# Reading a nanobody interface on a four helix bundle

The target is a four helix bundle protein from unclassified Acidobacteriota, or possibly one domain of it: MGEEAELLKARSMKFALDVCALIKQLPYEEPGPTVRRQLAKSSTSVAFNYRAACRGRSHAEYTAKIGVVAEESDETLGWLECIEAAKLISQTKLADLLQEAKELCAIFSASYGTARRKEGGNSR

The starting binder, our first parent sequence, is a 122-residue nanobody: ELQLVESGGGLVQAGGSLTVSCAASGRSSGVRILAWSRQAPGKERELVAGIYTDGDKFYADTVKGRFTISRDNAKNTLYLQMNSLKPEDTAMYYCAADKGDLRNYAIFTLYWGQGTQVTVSG

Computed backbone of the complex, before any changes:
Amino acid sequence: MGEEAELLKARSMKFALDVCALIKQLPYEEPGPTVRRQLAKSSTSVAFNYRAACRGRSHAEYTAKIGVVAEESDETLGWLECIEAAKLISQTKLADLLQEAKELCAIFSASYGTARRKEGGNSR
Amino acid sequence: ELQLVESGGGLVQAGGSLTVSCAASGRSSGVRILAWSRQAPGKERELVAGIYTDGDKFYADTVKGRFTISRDNAKNTLYLQMNSLKPEDTAMYYCAADKGDLRNYAIFTLYWGQGTQVTVSG
């Protein structure tokens, strides 16, 4: 909870800000505005819901919040993959952020899976 | 494996300045953040400052305006310049690295140095 959570909060906030900077490069015609709006929302949701998860007072609250973080990180990754596939932003500008999105998605999916297995009498 | 070694701690008068250093050696691929943390006697360790791979920085509110984190990539060294030191800054200062390894699901591993003591008298 201590230092690892604090560093991950910083990392996810940096990611959200970097996504918000990247999407300024999207075209003004569709699908640019739609992708811009969705990524701004999903990437900031990752950061803010992770902060909320870290403030949770129970395991159940943490599990619910980290589940949202996992979903939003996957959506963020998906939109970045759409940018890549549709070639809306050059690969050289996208590559590092796409890799970070993959790493964060893996981190939060794993965190959610672990939290679900530990959730009271997780006999599933 | 990544190793972190701090140096430069010591005794300093309140209001004074001190710079601590952290030499990094070994495998640094996958590092996302280099950071300084500190632990005062009887208190939990707290994050003080960090620097991202692109050079962006962040600071704890308790040190903003007084401390500066920096990195020399050629020397593979992280610095924390501490100005306007207060007795409350007395702590063991640790260098930390946030490094990921997706291959074995070790989502990120937090590496620590052994620490360097900073003592502020007055």

The site is helical. Target Glu3 meets the binder's framework, Leu7 and Ala10 offer nonpolar surface, and Arg11 and Lys14 pair with binder aspartates. A second stretch, around target Glu103 and Ile107, faces CDR1 and CDR3. Numbering is sequential along each chain and follows no antibody scheme. All structures and outcomes here are computed predictions, which real binding may not follow.

## Y105P

Problem: Does Y105P favour binding or disfavour it?

Solution: Neither, the prediction suggests. In CDR3, Tyr105 only grazes target Ala106 and Ser109, and proline similarly brushes target Ala106 and Ile107. Little is lost or gained, and the parent sequence stays.

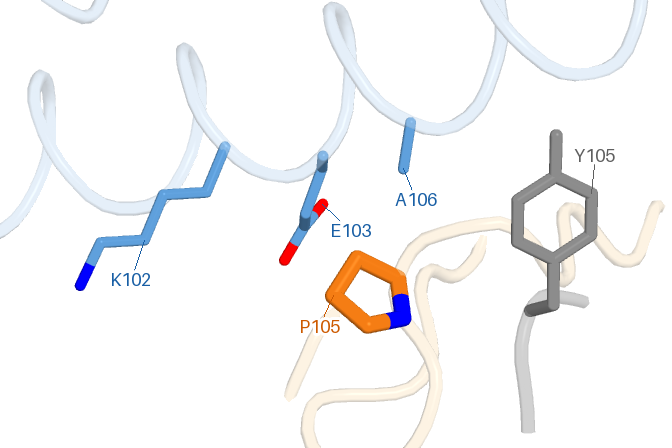
Y105P overlaid near target Lys102, Glu103 and Ala106, with the old side chain gray, the new one orange and target residues blue. Here and below, any dashes link polar atoms that lie close in one sampled model; the text goes by what most predictions agree on, which may be fewer bonds.

## Y105M

Problem: What happens to binding when the binder carries Y105M?

Solution: Predicted binding stays level. Methionine finds no lasting partner, which suggests that the tyrosine's glancing contacts contribute little. Tyr105 remains.

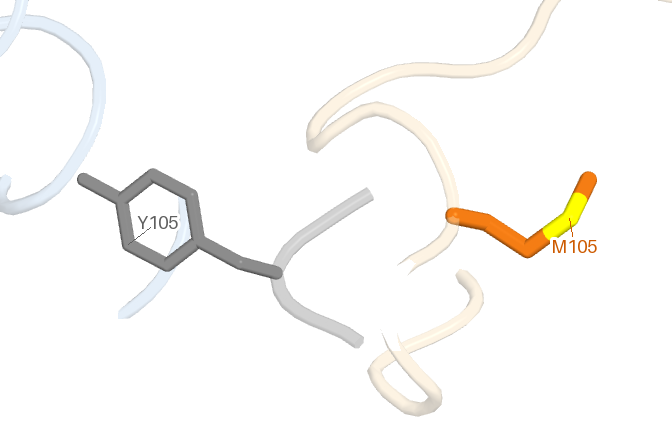
Y105M overlaid, with no target residue near enough to draw.

## F58L

Problem: What is the expected outcome of F58L relative to the parent sequence?

Solution: Binding is predicted to be greatly impaired. Phe58 in CDR2 rests against target Ala10, whereas the variant cannot be placed reliably. A broad ring may cover that small alanine better than a branched leucine can. Phe58 stays.

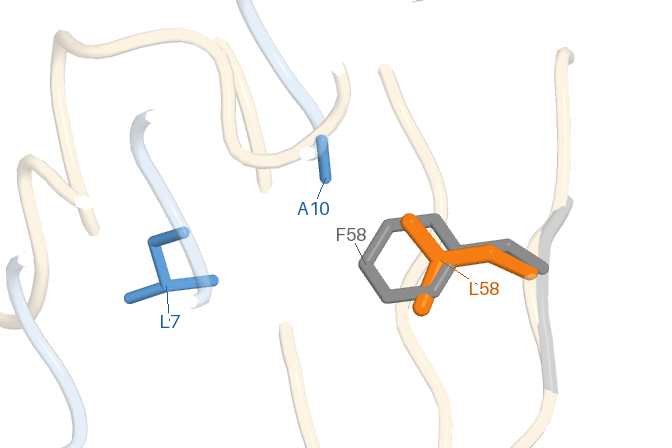
F58L overlaid on the parent pose, beside target Leu7 and Ala10.

## T109I

Problem: Would T109I hurt how this binder sticks to the target?

Solution: Yes, it is predicted to hurt badly. Thr109 in CDR3 has no persistent target contact, yet with isoleucine the binding pose becomes uncertain. The contacts do not explain this. We keep threonine.

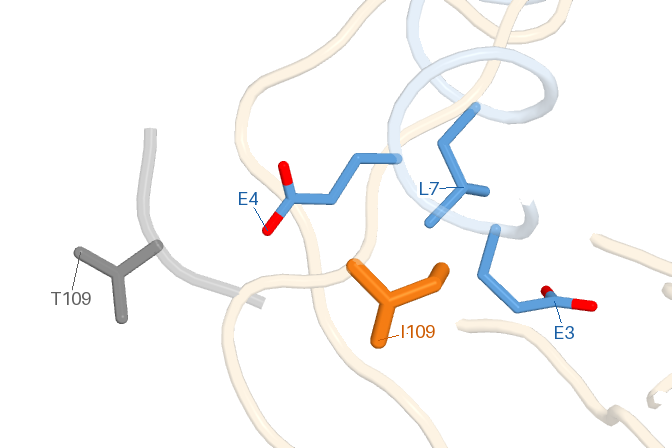
T109I overlaid on the parent pose, with target Glu3, Glu4 and Leu7.

## Y52Q/D98V

Problem: Does Y52Q/D98V leave affinity intact?

Solution: No, predicted affinity drops sharply. Tyr52 in CDR2 lies against target Ala10 and Lys14 and hydrogen-bonds to the Ala10 backbone, while Asp98 in CDR3 forms a salt bridge with target Arg11. The variant has no dependable pose. Losing the ring, the charge or both could be responsible, and neither mutation is kept.

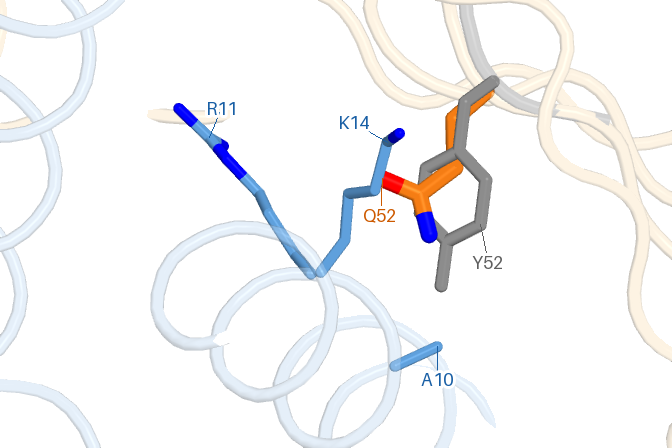
Y52Q overlaid on the parent pose, by target Ala10, Arg11 and Lys14.

## Y52F

Problem: Does Y52F favour binding or disfavour it?

Solution: It is predicted to favour binding. Without the hydroxyl, the hydrogen bond to target Ala10 disappears, but the ring now meets Arg11 as well as Ala10 and Lys14. Binder Glu46 also gains a backbone hydrogen bond to target Glu3. Arginine and lysine have nonpolar stems, and fitting against them may be worth more than the lost bond. Phe52 enters the parent sequence.

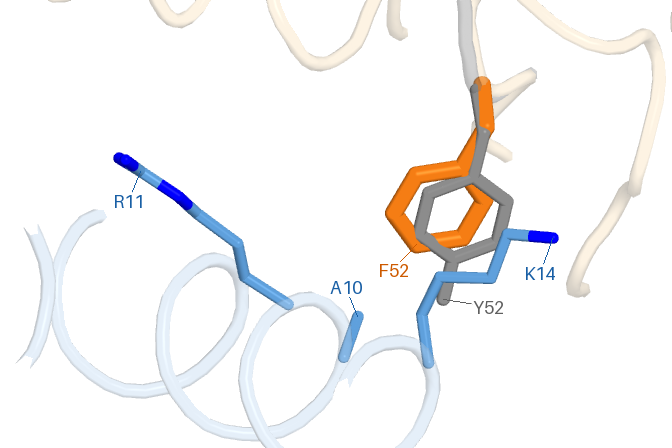
Y52F with target Ala10, Arg11 and Lys14.

## R32Y/A106L

Problem: What happens to binding with R32Y/A106L?

Solution: Predicted binding deteriorates severely. Arg32 in CDR1 forms salt bridges with target Asp96, Glu100 and Glu103, while binder Ala106 in CDR3 has no stable contact. No convincing pose emerges for the variant. Removing a positive charge from an acidic patch is a plausible cause, though leucine may contribute. Both mutations are dropped.

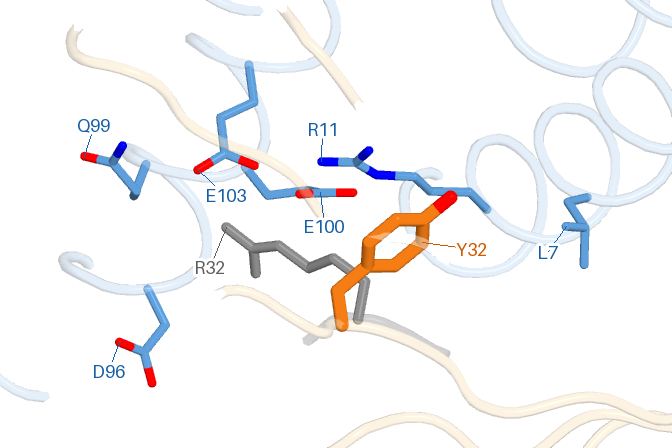
R32Y with target Arg11, Asp96, Glu100 and Glu103.

## G100V/Y105P

Problem: How should G100V/Y105P compare with the parent sequence?

Solution: Binding is predicted to be greatly improved. In CDR3, Gly100 skims target Glu103, and valine skims both Glu103 and Arg11. Binder position 105 shifts its packing from target Ala106 to Glu103. Binder Asp98 gains contact with target Leu7, and binder Ala106 with target Ala106, while binder Arg32 loses its bridges to Asp96 and Glu100.

Both mutations restrict the backbone, so they may settle the loop into a useful shape. Y105P alone is neutral in an earlier background, which points to valine or the combination. Both are carried forward.

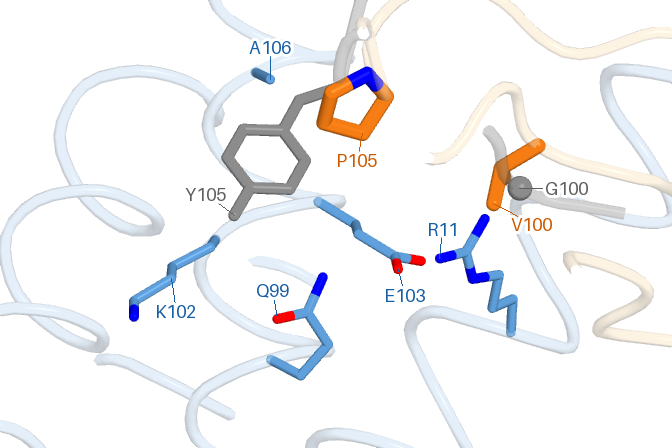
G100V/Y105P with target Arg11, Glu103 and Ala106.

## V100Y

Problem: Would V100Y hurt the binder's hold?

Solution: Yes, it is predicted to hurt. Tyrosine presses against target Glu103 and Ile107, more contact than valine makes, and binder Arg32 recovers its lost bridges. However, binder Asp98, Pro105 and Ala106 all lose their packing. The bulky ring seems to gain contact at its neighbours' expense, so Val100 stays.

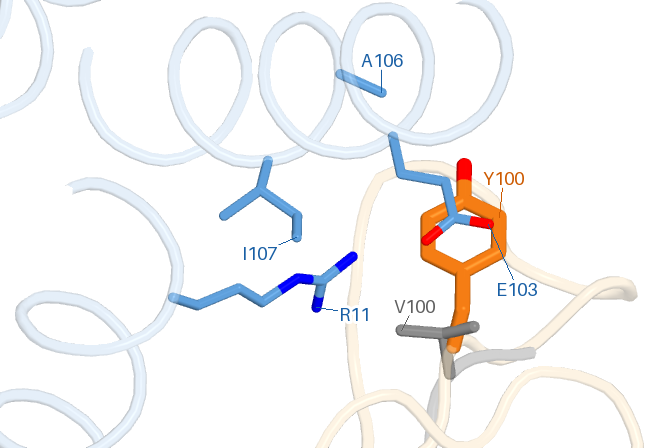
V100Y with target Arg11, Glu103, Ala106 and Ile107.

## A35K/F52Q

Problem: Is affinity preserved with A35K/F52Q?

Solution: No, computed affinity falls steeply, and the pose is unresolved. Ala35 in CDR1 lightly touches target Leu7, an awkward neighbour for a long, charged lysine. Glutamine removes the ring that covers target Ala10, Arg11 and Lys14. Either could do the damage, and neither is adopted.

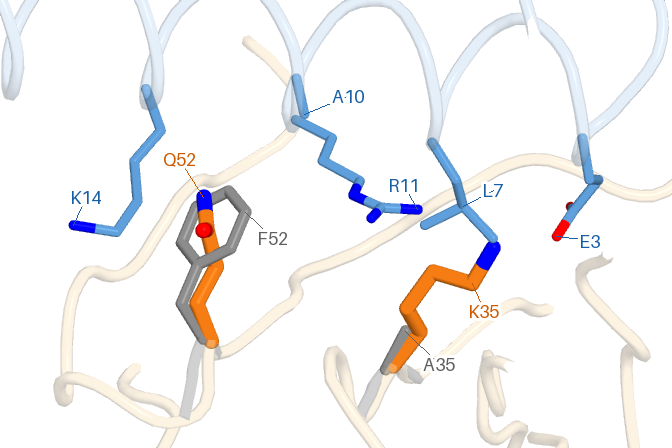
A35K/F52Q overlaid on the parent pose, with target Leu7, Ala10, Arg11 and Lys14.

## I33V/F108N

Problem: Does I33V/F108N favour binding or disfavour it?

Solution: It strongly disfavours predicted binding. In CDR1, valine retains isoleucine's contact with target Leu7. In CDR3, Phe108 spans target Glu4 and Ile107, while asparagine reaches only Ile107. Both side chains shrink and may bury less surface, but their effects cannot be separated. The parent sequence stands.

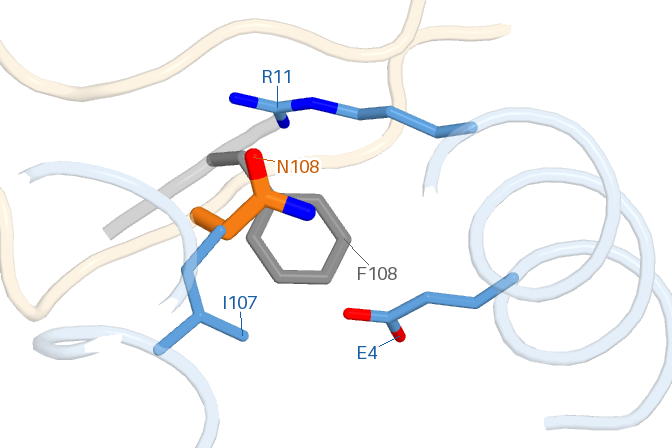
F108N with target Glu4, Arg11 and Ile107.

## L110P

Problem: What happens to binding when the binder carries L110P?

Solution: Binding is expected to deteriorate. Leu110 in CDR3 contacts target Leu7, and proline adds Glu4. Elsewhere, binder Arg32 regains its bridges, but binder Leu47 loses its backbone hydrogen bond to target Glu3, and binder Asp98 and Pro105 lose packing. Proline's rigid backbone may distort the wider fit here. Leu110 stays.

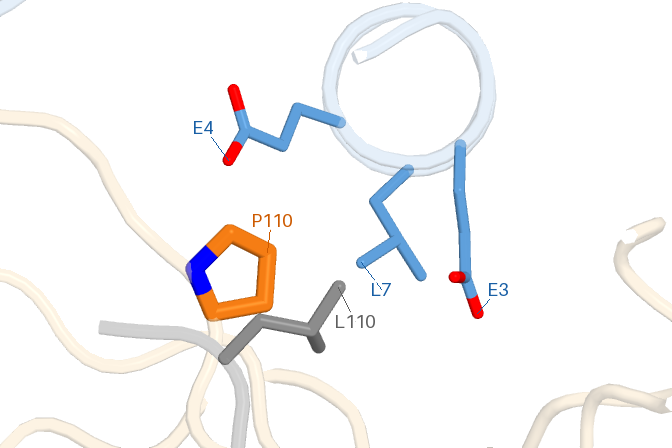
L110P with target Glu3, Glu4 and Leu7.

## F108R

Problem: What outcome do we expect from F108R relative to the parent sequence?

Solution: Predicted binding is improved. Phenylalanine lies against target Glu4 and Ile107. Arginine keeps the Ile107 contact, reaches target Leu8 and hydrogen-bonds to the Glu4 backbone. A long stem with a polar tip apparently suits this spot enough to offset the nearby positive charge of target Arg11. Arg108 joins the parent sequence.

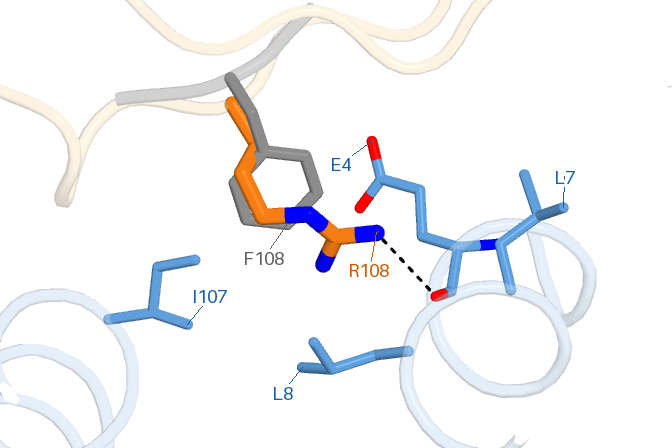
F108R with target Glu4, Leu7, Leu8 and Ile107.

## F52N

Problem: Would F52N hurt how the binder sticks?

Solution: Yes, the predicted harm is large. Phe52 covers target Ala10, Arg11 and Lys14, and with small, polar asparagine there is no trustworthy pose. This single mutation supports the need for a ring, as both glutamine variants suggest. Phe52 is retained.

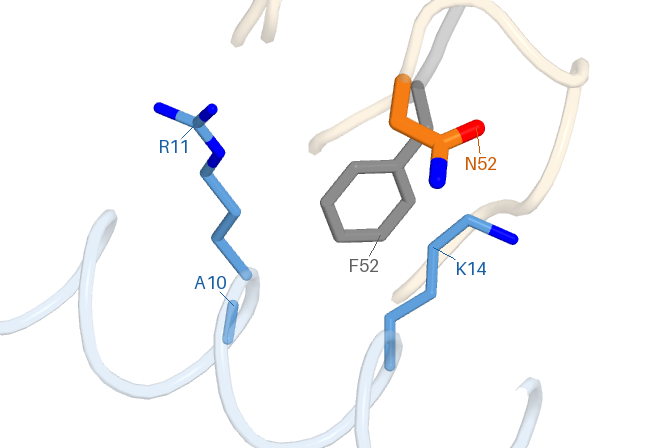
F52N overlaid on the parent pose, by target Ala10, Arg11 and Lys14.

## R108N

Problem: Does R108N leave affinity intact?

Solution: No, modelled affinity drops. Asparagine maintains none of arginine's contacts with target Glu4, Leu8 and Ile107. It can donate hydrogen bonds, but is probably too short to make this one. Arg108 stays.

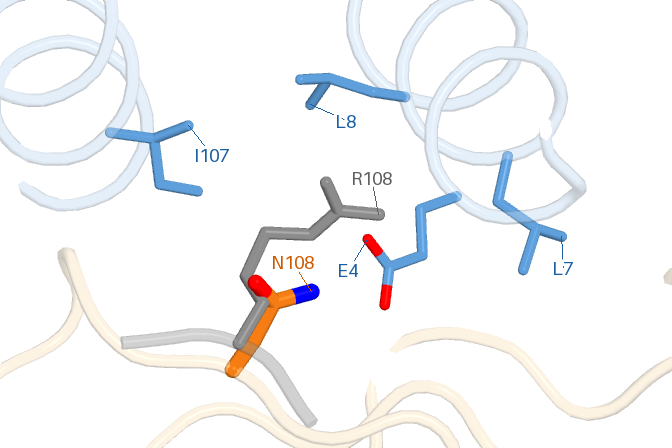
R108N with target Glu4, Leu7, Leu8 and Ile107.

## R32Y

Problem: Does R32Y alone favour binding or disfavour it?

Solution: It is predicted to disfavour binding strongly. Tyrosine still leans on target Arg11 and removes a like-charge pairing, but forfeits the salt bridge to target Glu103. The contact between binder Ala106 and target Ala106 also goes. The bridge appears to outweigh the repulsion, so we keep Arg32.

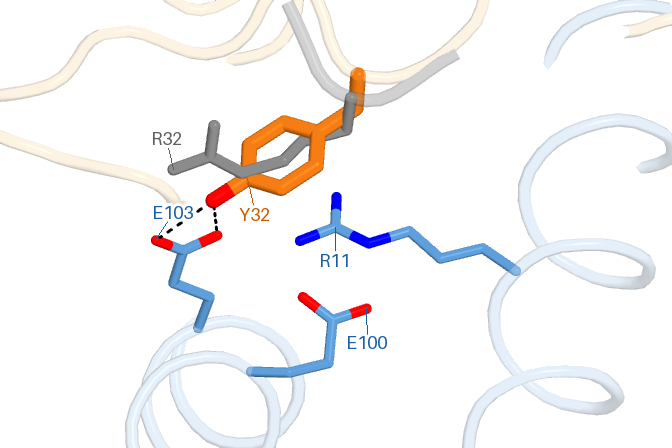
R32Y with target Arg11, Glu100 and Glu103.

## R108Q/L110V

Problem: What happens to binding with R108Q/L110V?

Solution: Predicted binding weakens. Glutamine keeps the hydrogen bond to the target Glu4 backbone and rests on Glu4 and Leu8, but misses Ile107. Valine holds target Leu7 while giving up leucine's contacts with Glu3 and Glu4. Binder Pro105 loses its packing, although binder Arg32 regains bridges. Shorter reach at either position could explain the result, and neither mutation is kept.

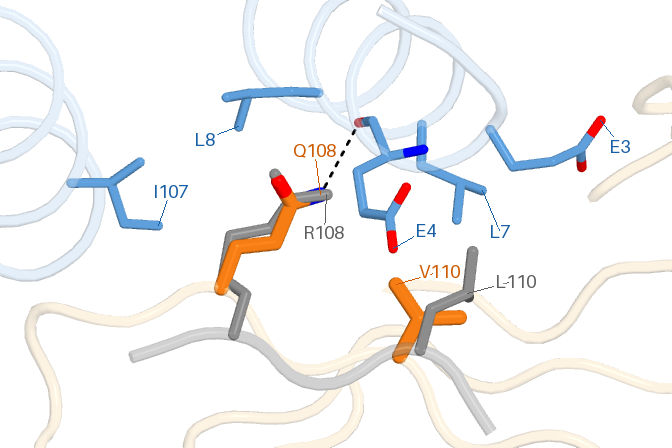
R108Q/L110V with target Glu3, Glu4, Leu7, Leu8 and Ile107.

## F52Y/P105A

Problem: How should F52Y/P105A compare with the parent sequence?

Solution: Binding is predicted to be much impaired. Tyrosine restores the hydrogen bond to target Ala10 but leaves Arg11, and alanine loses proline's contact with target Glu103. Binder Asp98 and Ala106 lose packing too, and new contacts from binder Arg32, Ile33 and Val100 evidently do not compensate. A poorer ring fit and a looser loop may both contribute. The parent sequence stands.

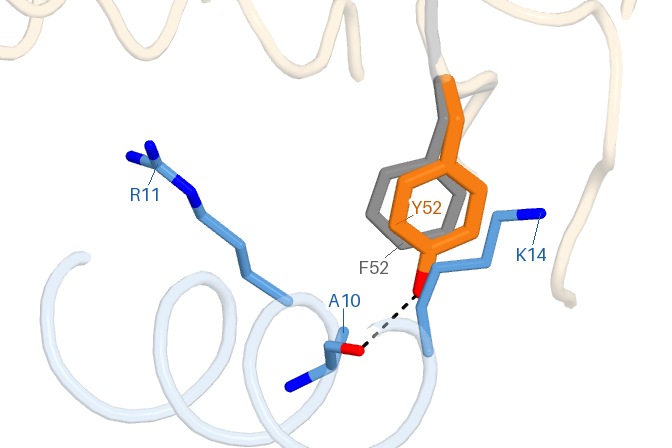
F52Y with target Ala10, Arg11 and Lys14.

## What this target wants

The best design of the series carries Y52F/G100V/Y105P/F108R and is predicted to bind far better than the start, with a confidently modelled interface: ELQLVESGGGLVQAGGSLTVSCAASGRSSGVRILAWSRQAPGKERELVAGIFTDGDKFYADTVKGRFTISRDNAKNTLYLQMNSLKPEDTAMYYCAADKVDLRNPAIRTLYWGQGTQVTVSG

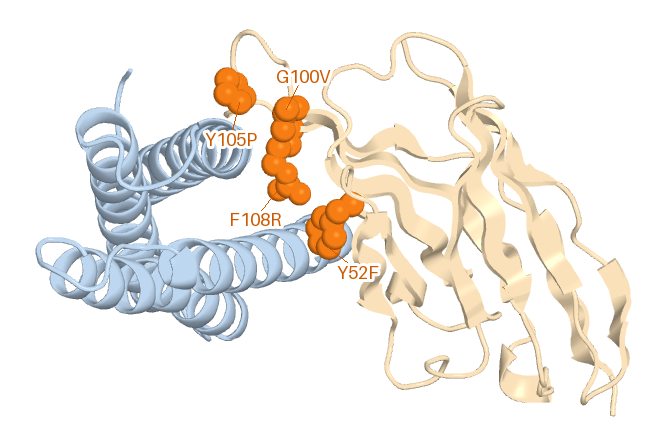
The final complex, with the target pale blue, the binder pale orange and the mutated side chains as orange spheres.

The predictions favour aromatic rings in CDR2: Phe52 across target Ala10, Arg11 and Lys14, and Phe58 over Ala10. They also favour two binder arginines, Arg32 for its salt bridge to target Glu103 and Arg108 for its reach to target Leu8, Ile107 and the Glu4 backbone. In CDR3, they prefer Val100 together with Pro105, and Leu110 against target Glu3, Glu4 and Leu7.

Binder Asp54 and Asp56 pair with target Lys14, and framework Ser37, Arg45, Leu47 and Trp112 surround target Glu3, though no variant tests these positions.

The predictions argue against small polar residues at binder positions 52 and 108, tyrosine at 32 or 100, leucine at 58, isoleucine at 109 and proline at 110. They also discourage judging a mutation by its own contacts alone, since a local gain can come with losses across the loop.